Stepwise Mutation of a Minibinder Against MxaH

The target was the MxaH protein from Hyphomicrobiales.

Target sequence: MNTSPSSLARLALSAALALALAGCPGESEPEKRERVTAPESDAIARKTWLQPTDSTDPDVWLASRDAGADVPANAPAAKDWHGVLDEADDRFGETSRMIANRAVQLETMLGEIGIRETAREIIADFSTLAGKGSRAGFSDLCQHYYNLRTQGLDRTAALAALADEPALKSGKPTP

Starting binder sequence: MEMTPEELKEKISELFAKLRKEGRMEEFKGNLDFEELYDLYYQHFFDGDDVDEETYKKAQELYEKLSKQ

This is the structural model for those sequences.
């Protein structure tokens, strides 16, 4: 106990029931416990794929992933992501949902082989390779990038190899 | 008569490449069948050597439905 009739002393001692009683200040002061036990506030952040019928916007999803907690649709981080996705969408033809899904998937796949690169870095890098109205697919770049990294190329070498594909850039042989 | 998993993968890939090159992906934005086929392809056929039967049948059904347009 807090030594005396104060319930606080019991709070310190009763480990078991969260001190099922005391309603303790812990109950009245749930701040720490709420922070510890509020994983429910990350339901958007924990998504690994946006289904076609999911009403969650890709920018909110990606911003929530970055924060490790769900962010509101009008958050500055979500607005930043909206710009990133909108620019990428103009370059690849895929929708923002498809780009977000593939970038997160690639981030996960790279992590499984010990490579740490974020979906944001992936989207930004690939956006430097494709001009507006490009016909190159974002998903195709994801596939080739992953293959190059599994072959042992580092990020810079892999991106250079993607940008330097002669058949796609130099007007291909006529055969 | 059903295609092999490898043949189906190739057909879906060809469909997507064509639509992308022609700038027609926007026609299918919000088409649930197309978006689901896209998801199935990149979640299961792209990296997987093993495509389970349920996934294969769903992808084949969606491909056939979309290719009839």
């Amino acid at each position: 106990m807090n030594t005396s009739p104060s319930s606080l002393a019991r709070l310190a001692l009763s480990a078991a029931l969260a001190l099922a009683l005391a309603g303790c200040p812990g109950e009245s002061e749930p701040e720490k416990r709420e922070r510890v036990t509020a994983p429910e506030s990350d339901a958007i952040a924990r998504k690994t794929w946006l289904q076609p019928t999911d009403s969650t916007d890709p920018d909110v999803w990606l911003a929530s992933r970055d924060a490790g907690a769900d962010v509101p649709a009008n958050a500055p981080a979500a607005k930043d992501w909206h710009g990133v996705l909108d620019e990428a969408d103009d370059r690849f033809g895929e929708t923002s949902r498809m780009i977000a899904n593939r970038a997160v998937q690639l981030e996960t796949m790279l992590g499984e082989i010990g490579i740490r690169e974020t979906a944001r870095e992936i989207i930004a890098d690939f956006s430097t390779l494709a001009g507006k109205g490009s016909r190159a697919g974002f998903s195709d770049l994801c596939q080739h990038y992953y293959n190059l990294r599994t072959q042992g190329l580092d990020r810079t070498a892999a991106l250079a190899a993607l940008a330097d594909e002669p058949a796609l850039k130099s007007g291909k042989p006529t055969p | 008569m059903e295609m092999t998993p490898e043949e189906l993968k190739e057909k879906i890939s060809e469909l997507f490449a064509k639509l992308r090159k022609e700038g027609r992906m926007e026609e299918f934005k919000g088409n649930l069948d197309f978006e689901e086929l896209y998801d199935l392809y990149y979640q299961h056929f792209f990296d997987g050597d093993d495509v389970d039967e349920e996934t294969y049948k769903k992808a084949q059904e969606l491909y056939e439905k979309l290719s009839k347009q």

All structures and outcomes given here are computed; any change in binding is a prediction, and none was measured.

Step 1. The mutations were Lys29Asp, in the loop before binder helix 3, and Phe46Val, in the loop after it. Lys29 had rested against target Thr95, and Phe46 against target Gln143. The double variant was scored as beneficial, a plain predicted gain, and became the template. Asp29 still lay against Thr95, while Val46 made only slight contact with Gln143. A negative side chain may have suited this site better than a positive one, since target Arg97 is close by in sequence. The two mutations were not separated.

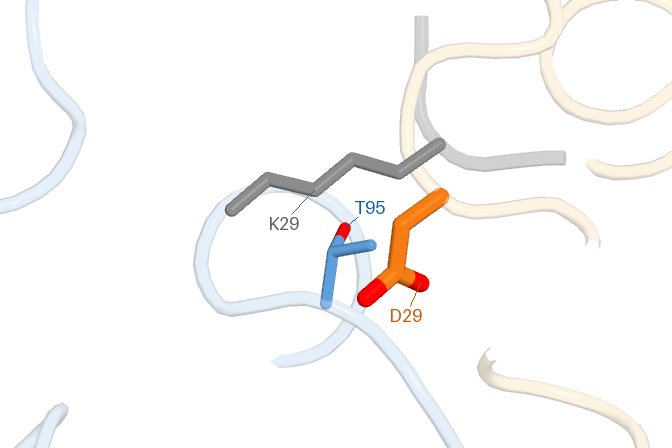
Close-up of Lys29Asp near target Thr95, with the old side chain in gray, the new one in orange and the target in blue. Each close-up shows one of several predicted models, with close polar atoms joined by dashes; the discussion ignores those that don't recur across predictions.

Step 2. Tyr38Val and Gln43Tyr were both in binder helix 3. Tyr38 had hydrogen-bonded to target Glu94 and Ser139 and lain against Glu94 and Met98; Gln43 had covered target Trp49. Adding the pair was predicted to make binding much weaker, so the template stayed. The binder moved on the target. Val38 only grazed Arg102, Tyr43 switched to Gln105 with a hydrogen bond, and Asp39 lost its hydrogen bond to Trp49. Valine, small and non-polar, probably could not replace the contacts of Tyr38.

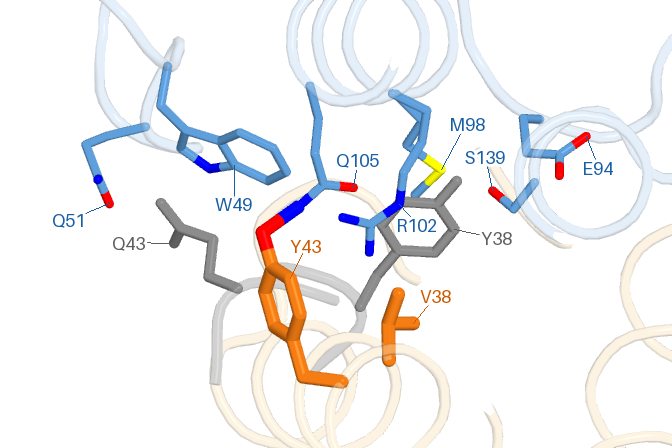
Close-up of Tyr38Val and Gln43Tyr, with target residues including Trp49, Glu94, Met98 and Gln105.

Step 3. Glu35Asp and Tyr38Gln were introduced in helix 3. Glu35 had formed a salt bridge with target Arg97 and touched Pro52 and Met98; Tyr38 had the Glu94, Ser139 and Met98 contacts described above. If both were engineered in, the target was expected to find the binder a looser partner, by a plain margin, and the template was retained. Asp35 kept only Pro52, and Gln38 only Met98. Binder Arg20 also lost its salt bridge with Glu94. The shorter Asp35 may not have reached Arg97, although it kept the negative charge.

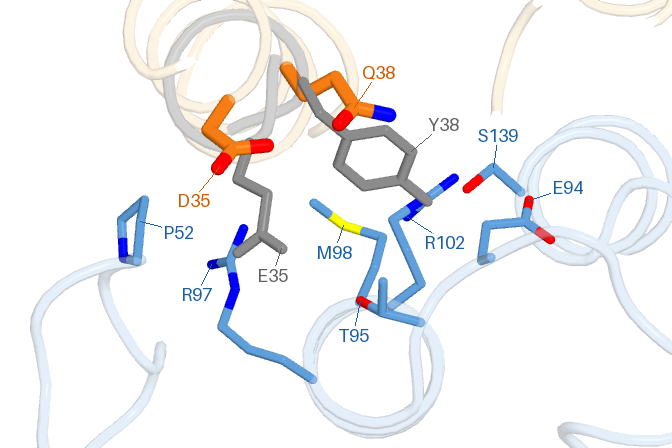
Close-up of Glu35Asp and Tyr38Gln, with target residues including Pro52, Glu94, Arg97 and Met98.

Step 4. Arg20Gly was in helix 1 and Asp39Met in helix 3. Arg20 had formed salt bridges with target Glu94 and Asp140 and lain against Gly137. Asp39 had paired with Arg97 and both hydrogen-bonded to and covered Trp49. On this prediction, the mutations made binding much weaker, and the template was unchanged. The model gave no reliable placement, so new contacts could not be read. Both replacements removed a charge that had faced an opposite charge on the target, a likely cause of the loss.

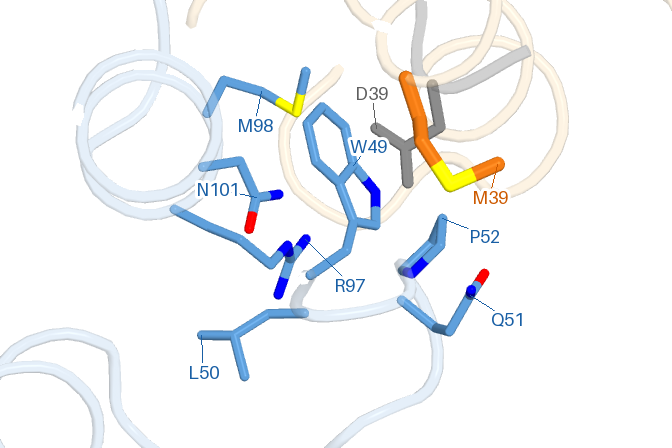
Close-up of Asp39Met, with target residues including Trp49, Pro52, Arg97 and Met98.

Step 5. Three helix 3 mutations were combined: Glu35His, Glu36Ser and Tyr42Arg. Glu35 had bridged to target Arg97, and Glu36 had touched Pro52 only lightly. Tyr42 had lain against Arg102 and Ser139, with a hydrogen bond from its backbone to Gln105. The binder carrying all three underperformed the template by a wide margin in predicted binding and was not carried forward. Its placement was too uncertain to interpret. The set removed two negative charges and added a positive one, which may have been unfavorable near Arg97 and Arg102.

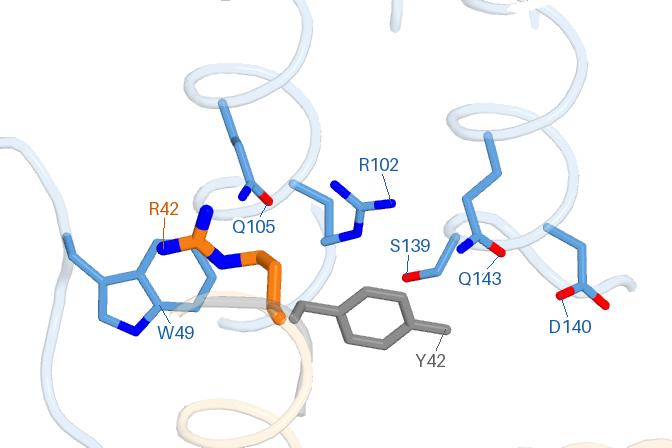
Close-up of Tyr42Arg, laid onto the earlier design's pose, with target residues including Arg102, Gln105, Ser139 and Gln143.

Step 6. Met25Phe was in helix 2 and Asp39Lys in helix 3. Met25 had only brushed target Gly93, whereas Asp39 had its salt bridge with Arg97 and its contacts with Trp49. The predicted affinity of the variant for the target decreased greatly, and the template was kept. Again no dependable placement emerged. Lys39 would have set a positive charge where a negative one had faced Arg97, and repulsion is a plausible reason; the share of Met25Phe is unknown.

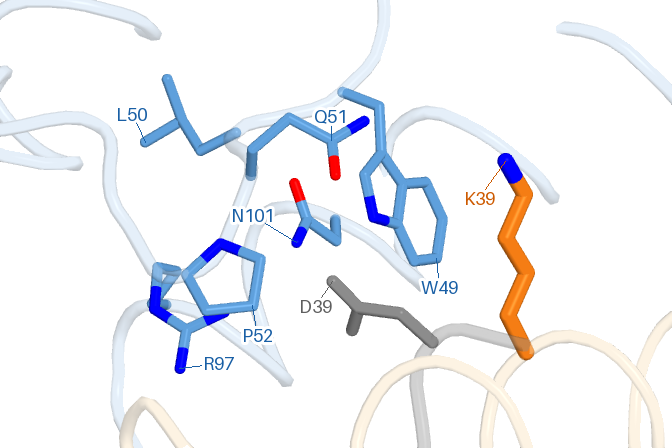
Close-up of Asp39Lys, with target residues including Trp49, Pro52, Arg97 and Asn101.

Step 7. The mutations were Glu26Asp in helix 2 and Tyr42Phe and Gln43Lys in helix 3. Glu26 had formed a salt bridge with target Arg135, Tyr42 had contacted Arg102, Ser139 and Gln105, and Gln43 had covered Trp49. The triple variant was scored as detrimental, a plain predicted loss, and the template stood. Asp26 kept its salt bridge, Phe42 kept Arg102 and Ser139, and Lys43 kept Trp49. Only the backbone hydrogen bond from position 42 to Gln105 was missing, which is a thin explanation for the result.

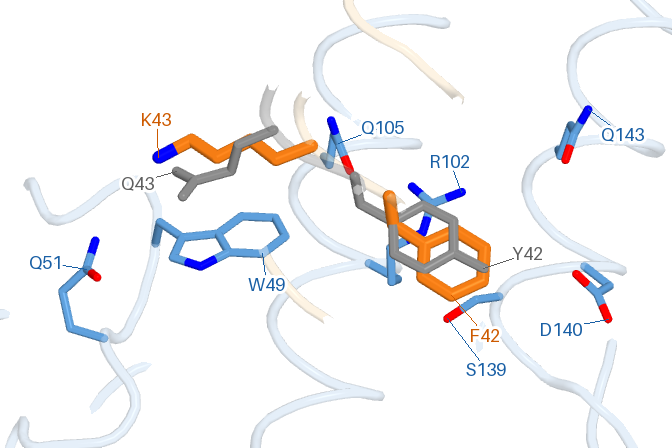
Close-up of Tyr42Phe and Gln43Lys, with target residues including Trp49, Arg102, Gln105 and Ser139.

Step 8. A single mutation, Tyr41His, was made in helix 3. Tyr41 had no lasting contact with the target. Adding Tyr41His was predicted to make binding tighter, a plain gain, and the variant became the template. His41 had no lasting contact with the target either, so the contacts do not explain the improvement.

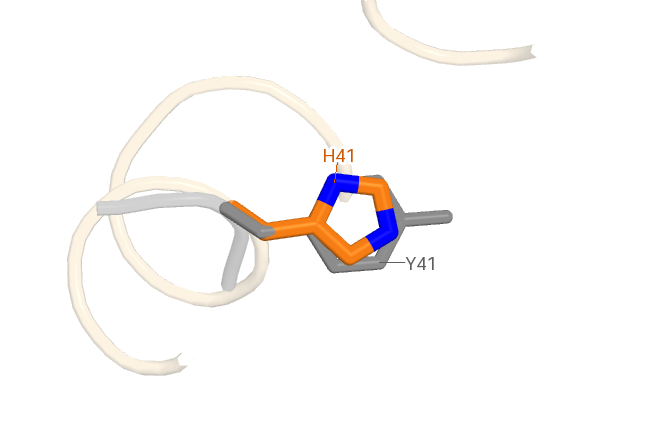
Close-up of Tyr41His, with no target residue close enough to be drawn.

Step 9. Glu36Gln, Tyr42Phe and Gln43Asp were combined in helix 3. As before, Glu36 had made slight contact with target Pro52, Tyr42 had lain against Arg102 and Ser139, and Gln43 had covered Trp49. If the three were engineered in, the target was expected to find the binder a far looser partner, and the template remained. The model did not settle on a trustworthy placement. With three changes and no readable contacts, the cause could not be assigned.

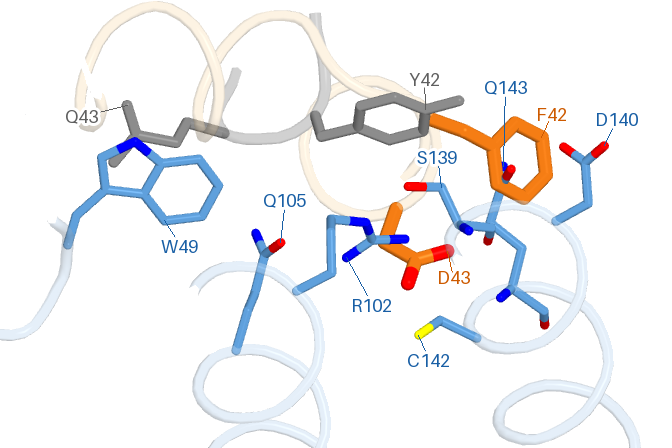
Close-up of Tyr42Phe and Gln43Asp, laid onto the earlier design's pose, with target residues including Trp49, Arg102, Gln105 and Gln143.

Step 10. Phe16Leu was in helix 1, and Tyr42Phe and Gln43Asn were in helix 3. Phe16 had no lasting target contact; Tyr42 and Gln43 had the contacts given in step 9. On this prediction, the three made binding much stronger, and the variant became the template. The binder shifted on the target. Phe42 now touched Arg102, Gln105, Met109, Cys142 and Gln143, and its backbone hydrogen-bonded to Gln143. Asn43 hydrogen-bonded to Gln105, and Leu16 still touched nothing on the target. The non-polar ring of Phe42 probably suited Met109 and Cys142, but the same residue had failed in other company, so the credit belongs to the set.

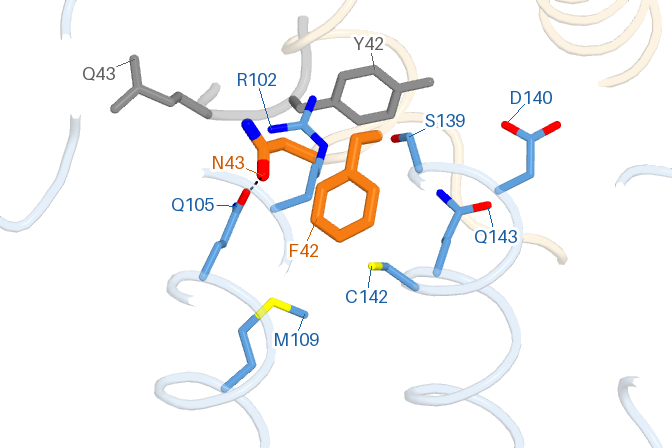
Close-up of Tyr42Phe and Gln43Asn, with target residues including Gln105, Met109, Cys142 and Gln143.

Step 11. Lys21Arg was in helix 1 and Asp47Asn in the loop after helix 3. The backbone of Lys21 had hydrogen-bonded to target Arg135, while Asp47 had no lasting target contact. The binder carrying both underperformed the template by a wide margin in predicted binding, and the template was kept. Arg21 preserved the backbone hydrogen bond and also touched Gly171. Elsewhere, however, binder Arg20 lost its salt bridge with Glu94, and Phe42 lost its backbone hydrogen bond to Gln143. The pair left open which mutation was responsible.

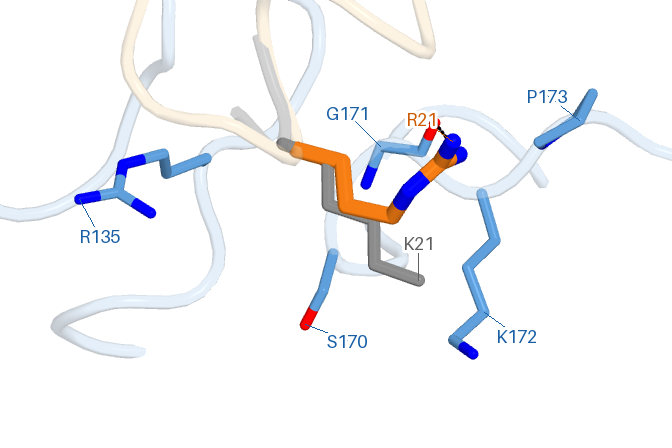
Close-up of Lys21Arg, with target residues including Arg135, Ser170 and Gly171.

Step 12. Arg20Ile was in helix 1, Phe34Trp in helix 3 and Phe45Leu in the following loop. Arg20 had bridged to target Glu94 and Asp140, Phe34 had lain against Met98, and the backbone of Phe45 had hydrogen-bonded to Gln143. The predicted affinity of the triple variant decreased greatly, and the template was unchanged. No dependable placement was obtained. Isoleucine has no charge to offer Glu94 and Asp140, a probable contributor, though the other two mutations cannot be excluded.

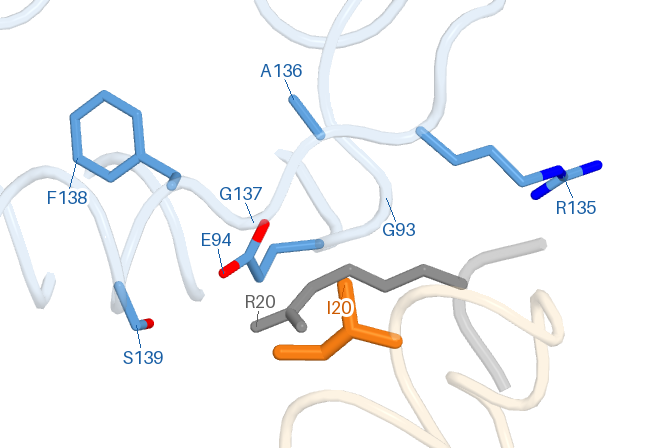
Close-up of Arg20Ile, with target residues including Glu94, Arg135, Gly137 and Ser139.

Step 13. Tyr38Gln and Phe42Trp were combined in helix 3. Tyr38 had hydrogen-bonded to target Glu94 and touched Met98, Arg102 and Ser139; Phe42 had the contacts gained in step 10. The double variant was scored as strongly detrimental to predicted binding, and the template was retained. Trp42 touched the same five residues but lost the backbone hydrogen bond to Gln143. Gln38 kept only its backbone hydrogen bond to Arg102. The loss of an aromatic ring at position 38 may have mattered most, but the mutations were not separated.

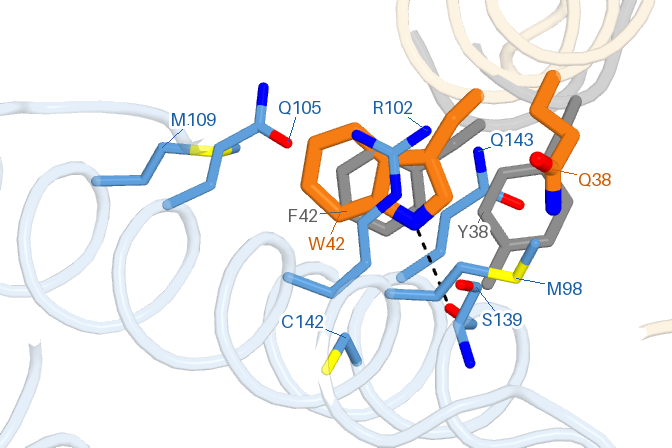
Close-up of Phe42Trp and Tyr38Gln, with target residues including Met98, Arg102, Met109 and Gln143.

Step 14. Lys21His was in helix 1, and Glu35Leu and Phe42Arg were in helix 3. The Lys21 backbone had hydrogen-bonded to target Arg135, Glu35 had bridged to Arg97, and Phe42 had touched Arg102, Gln105, Met109, Cys142 and Gln143. Adding all three was predicted to make binding much weaker, and the template stayed. His21 kept its backbone hydrogen bond, and Leu35 kept Pro52 but not the salt bridge. Arg42 gained a salt bridge with Asp140 and hydrogen bonds to Ser139 and Gln143, yet left Met109 and Cys142. A charged side chain was probably a poor replacement for Phe42 beside those residues.

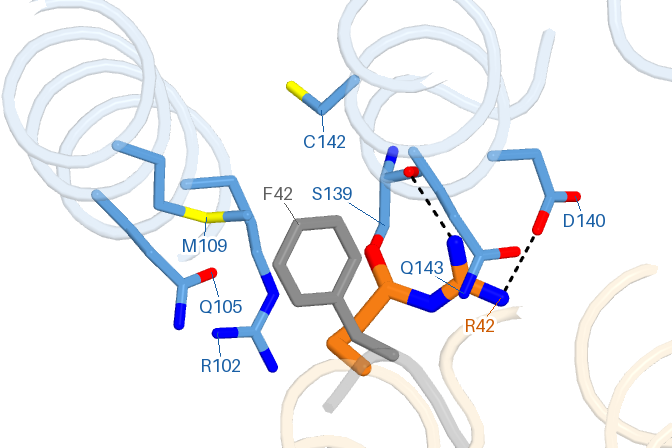
Close-up of Phe42Arg, with target residues including Arg102, Met109, Asp140 and Cys142.

Step 15. Asp29Tyr was made alone, in the loop before helix 3. Asp29 had formed a salt bridge with target Arg97, hydrogen-bonded to Thr95 and touched Met98. If the mutation was engineered in, the target was expected to find the binder a far looser partner, and the template was kept. The binder took a different placement, in which Tyr29 met Glu94, Arg102, Ser139 and Asp140 instead. Tyrosine could not supply the negative charge that had paired with Arg97, a likely reason for the loss.

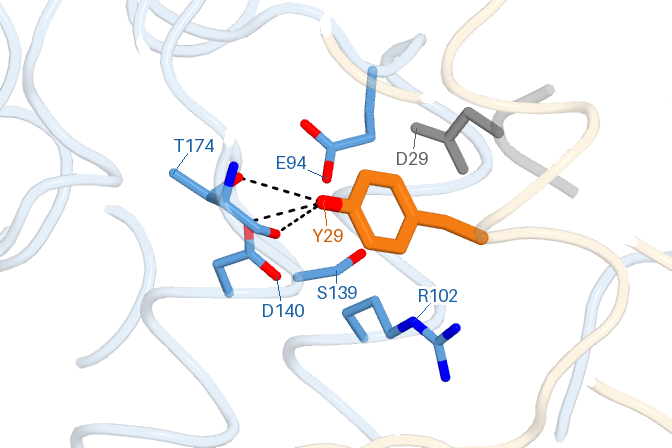
Close-up of Asp29Tyr, with the old binder laid onto the new pose and target residues including Glu94, Arg102, Ser139 and Asp140.

Step 16. Lys21Arg was made alone in helix 1, where the Lys21 backbone had hydrogen-bonded to target Arg135. On this prediction, the mutation made binding much weaker, and the template stood. Arg21 kept that hydrogen bond, but Arg20 no longer lay against Glu94, and Tyr38 lost its backbone hydrogen bond to Arg102. Charge was conserved, so the larger arginine side chain may have disturbed its neighbors. This step showed that Lys21Arg was harmful by itself in the model.

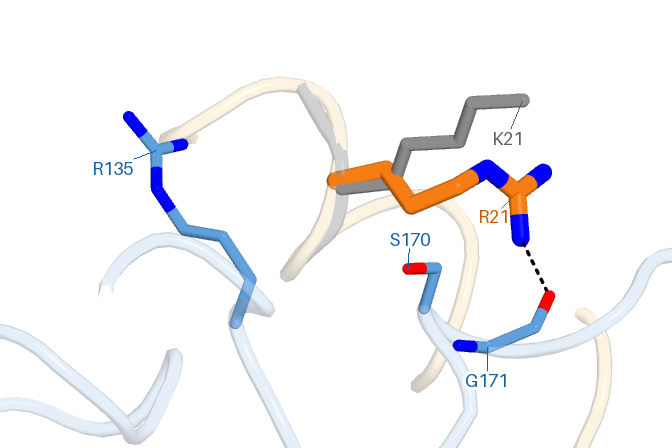
Close-up of Lys21Arg, with target residues Arg135, Ser170 and Gly171.

The best design was therefore the variant from step 10. It carried Phe16Leu, Lys29Asp, Tyr41His, Tyr42Phe, Gln43Asn and Phe46Val, and its predicted binding was far stronger than that of the starting binder.

Final binder sequence: MEMTPEELKEKISELLAKLRKEGRMEEFDGNLDFEELYDLHFNHFVDGDDVDEETYKKAQELYEKLSKQ

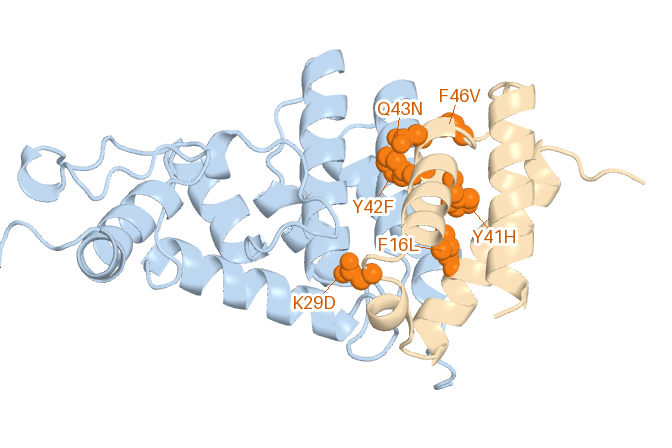
The whole final complex, with the target in pale blue, the binder in pale orange and the side chains that differ from the start as orange spheres.

Taken together, the predictions favor a binder that matches the target's charges around a non-polar center. Arg20 should stay positive to face Glu94 and Asp140; both uncharged replacements accompanied large losses. Negative side chains are favored at positions 29, 35 and 39, near Arg97 and Arg102. The evidence is clearest at position 29, where Asp29Tyr failed alone. At position 35, length may matter as well as charge.

Tyr38 is best kept for its ring and its hydrogen bond to Glu94, since valine and glutamine appeared only in weaker variants. Position 42 favors phenylalanine against Met109 and Cys142, but only with suitable neighbors: it accompanied losses with Lys43 or Asp43 and a large gain with Asn43 and Leu16. Arginine there is best avoided. Lys21 should be left alone, as even arginine was costly. His41 is worth keeping, though its benefit remains unexplained. Apart from Tyr41His, Asp29Tyr and the lone Lys21Arg, every mutation was tested in company, so the other lessons are provisional.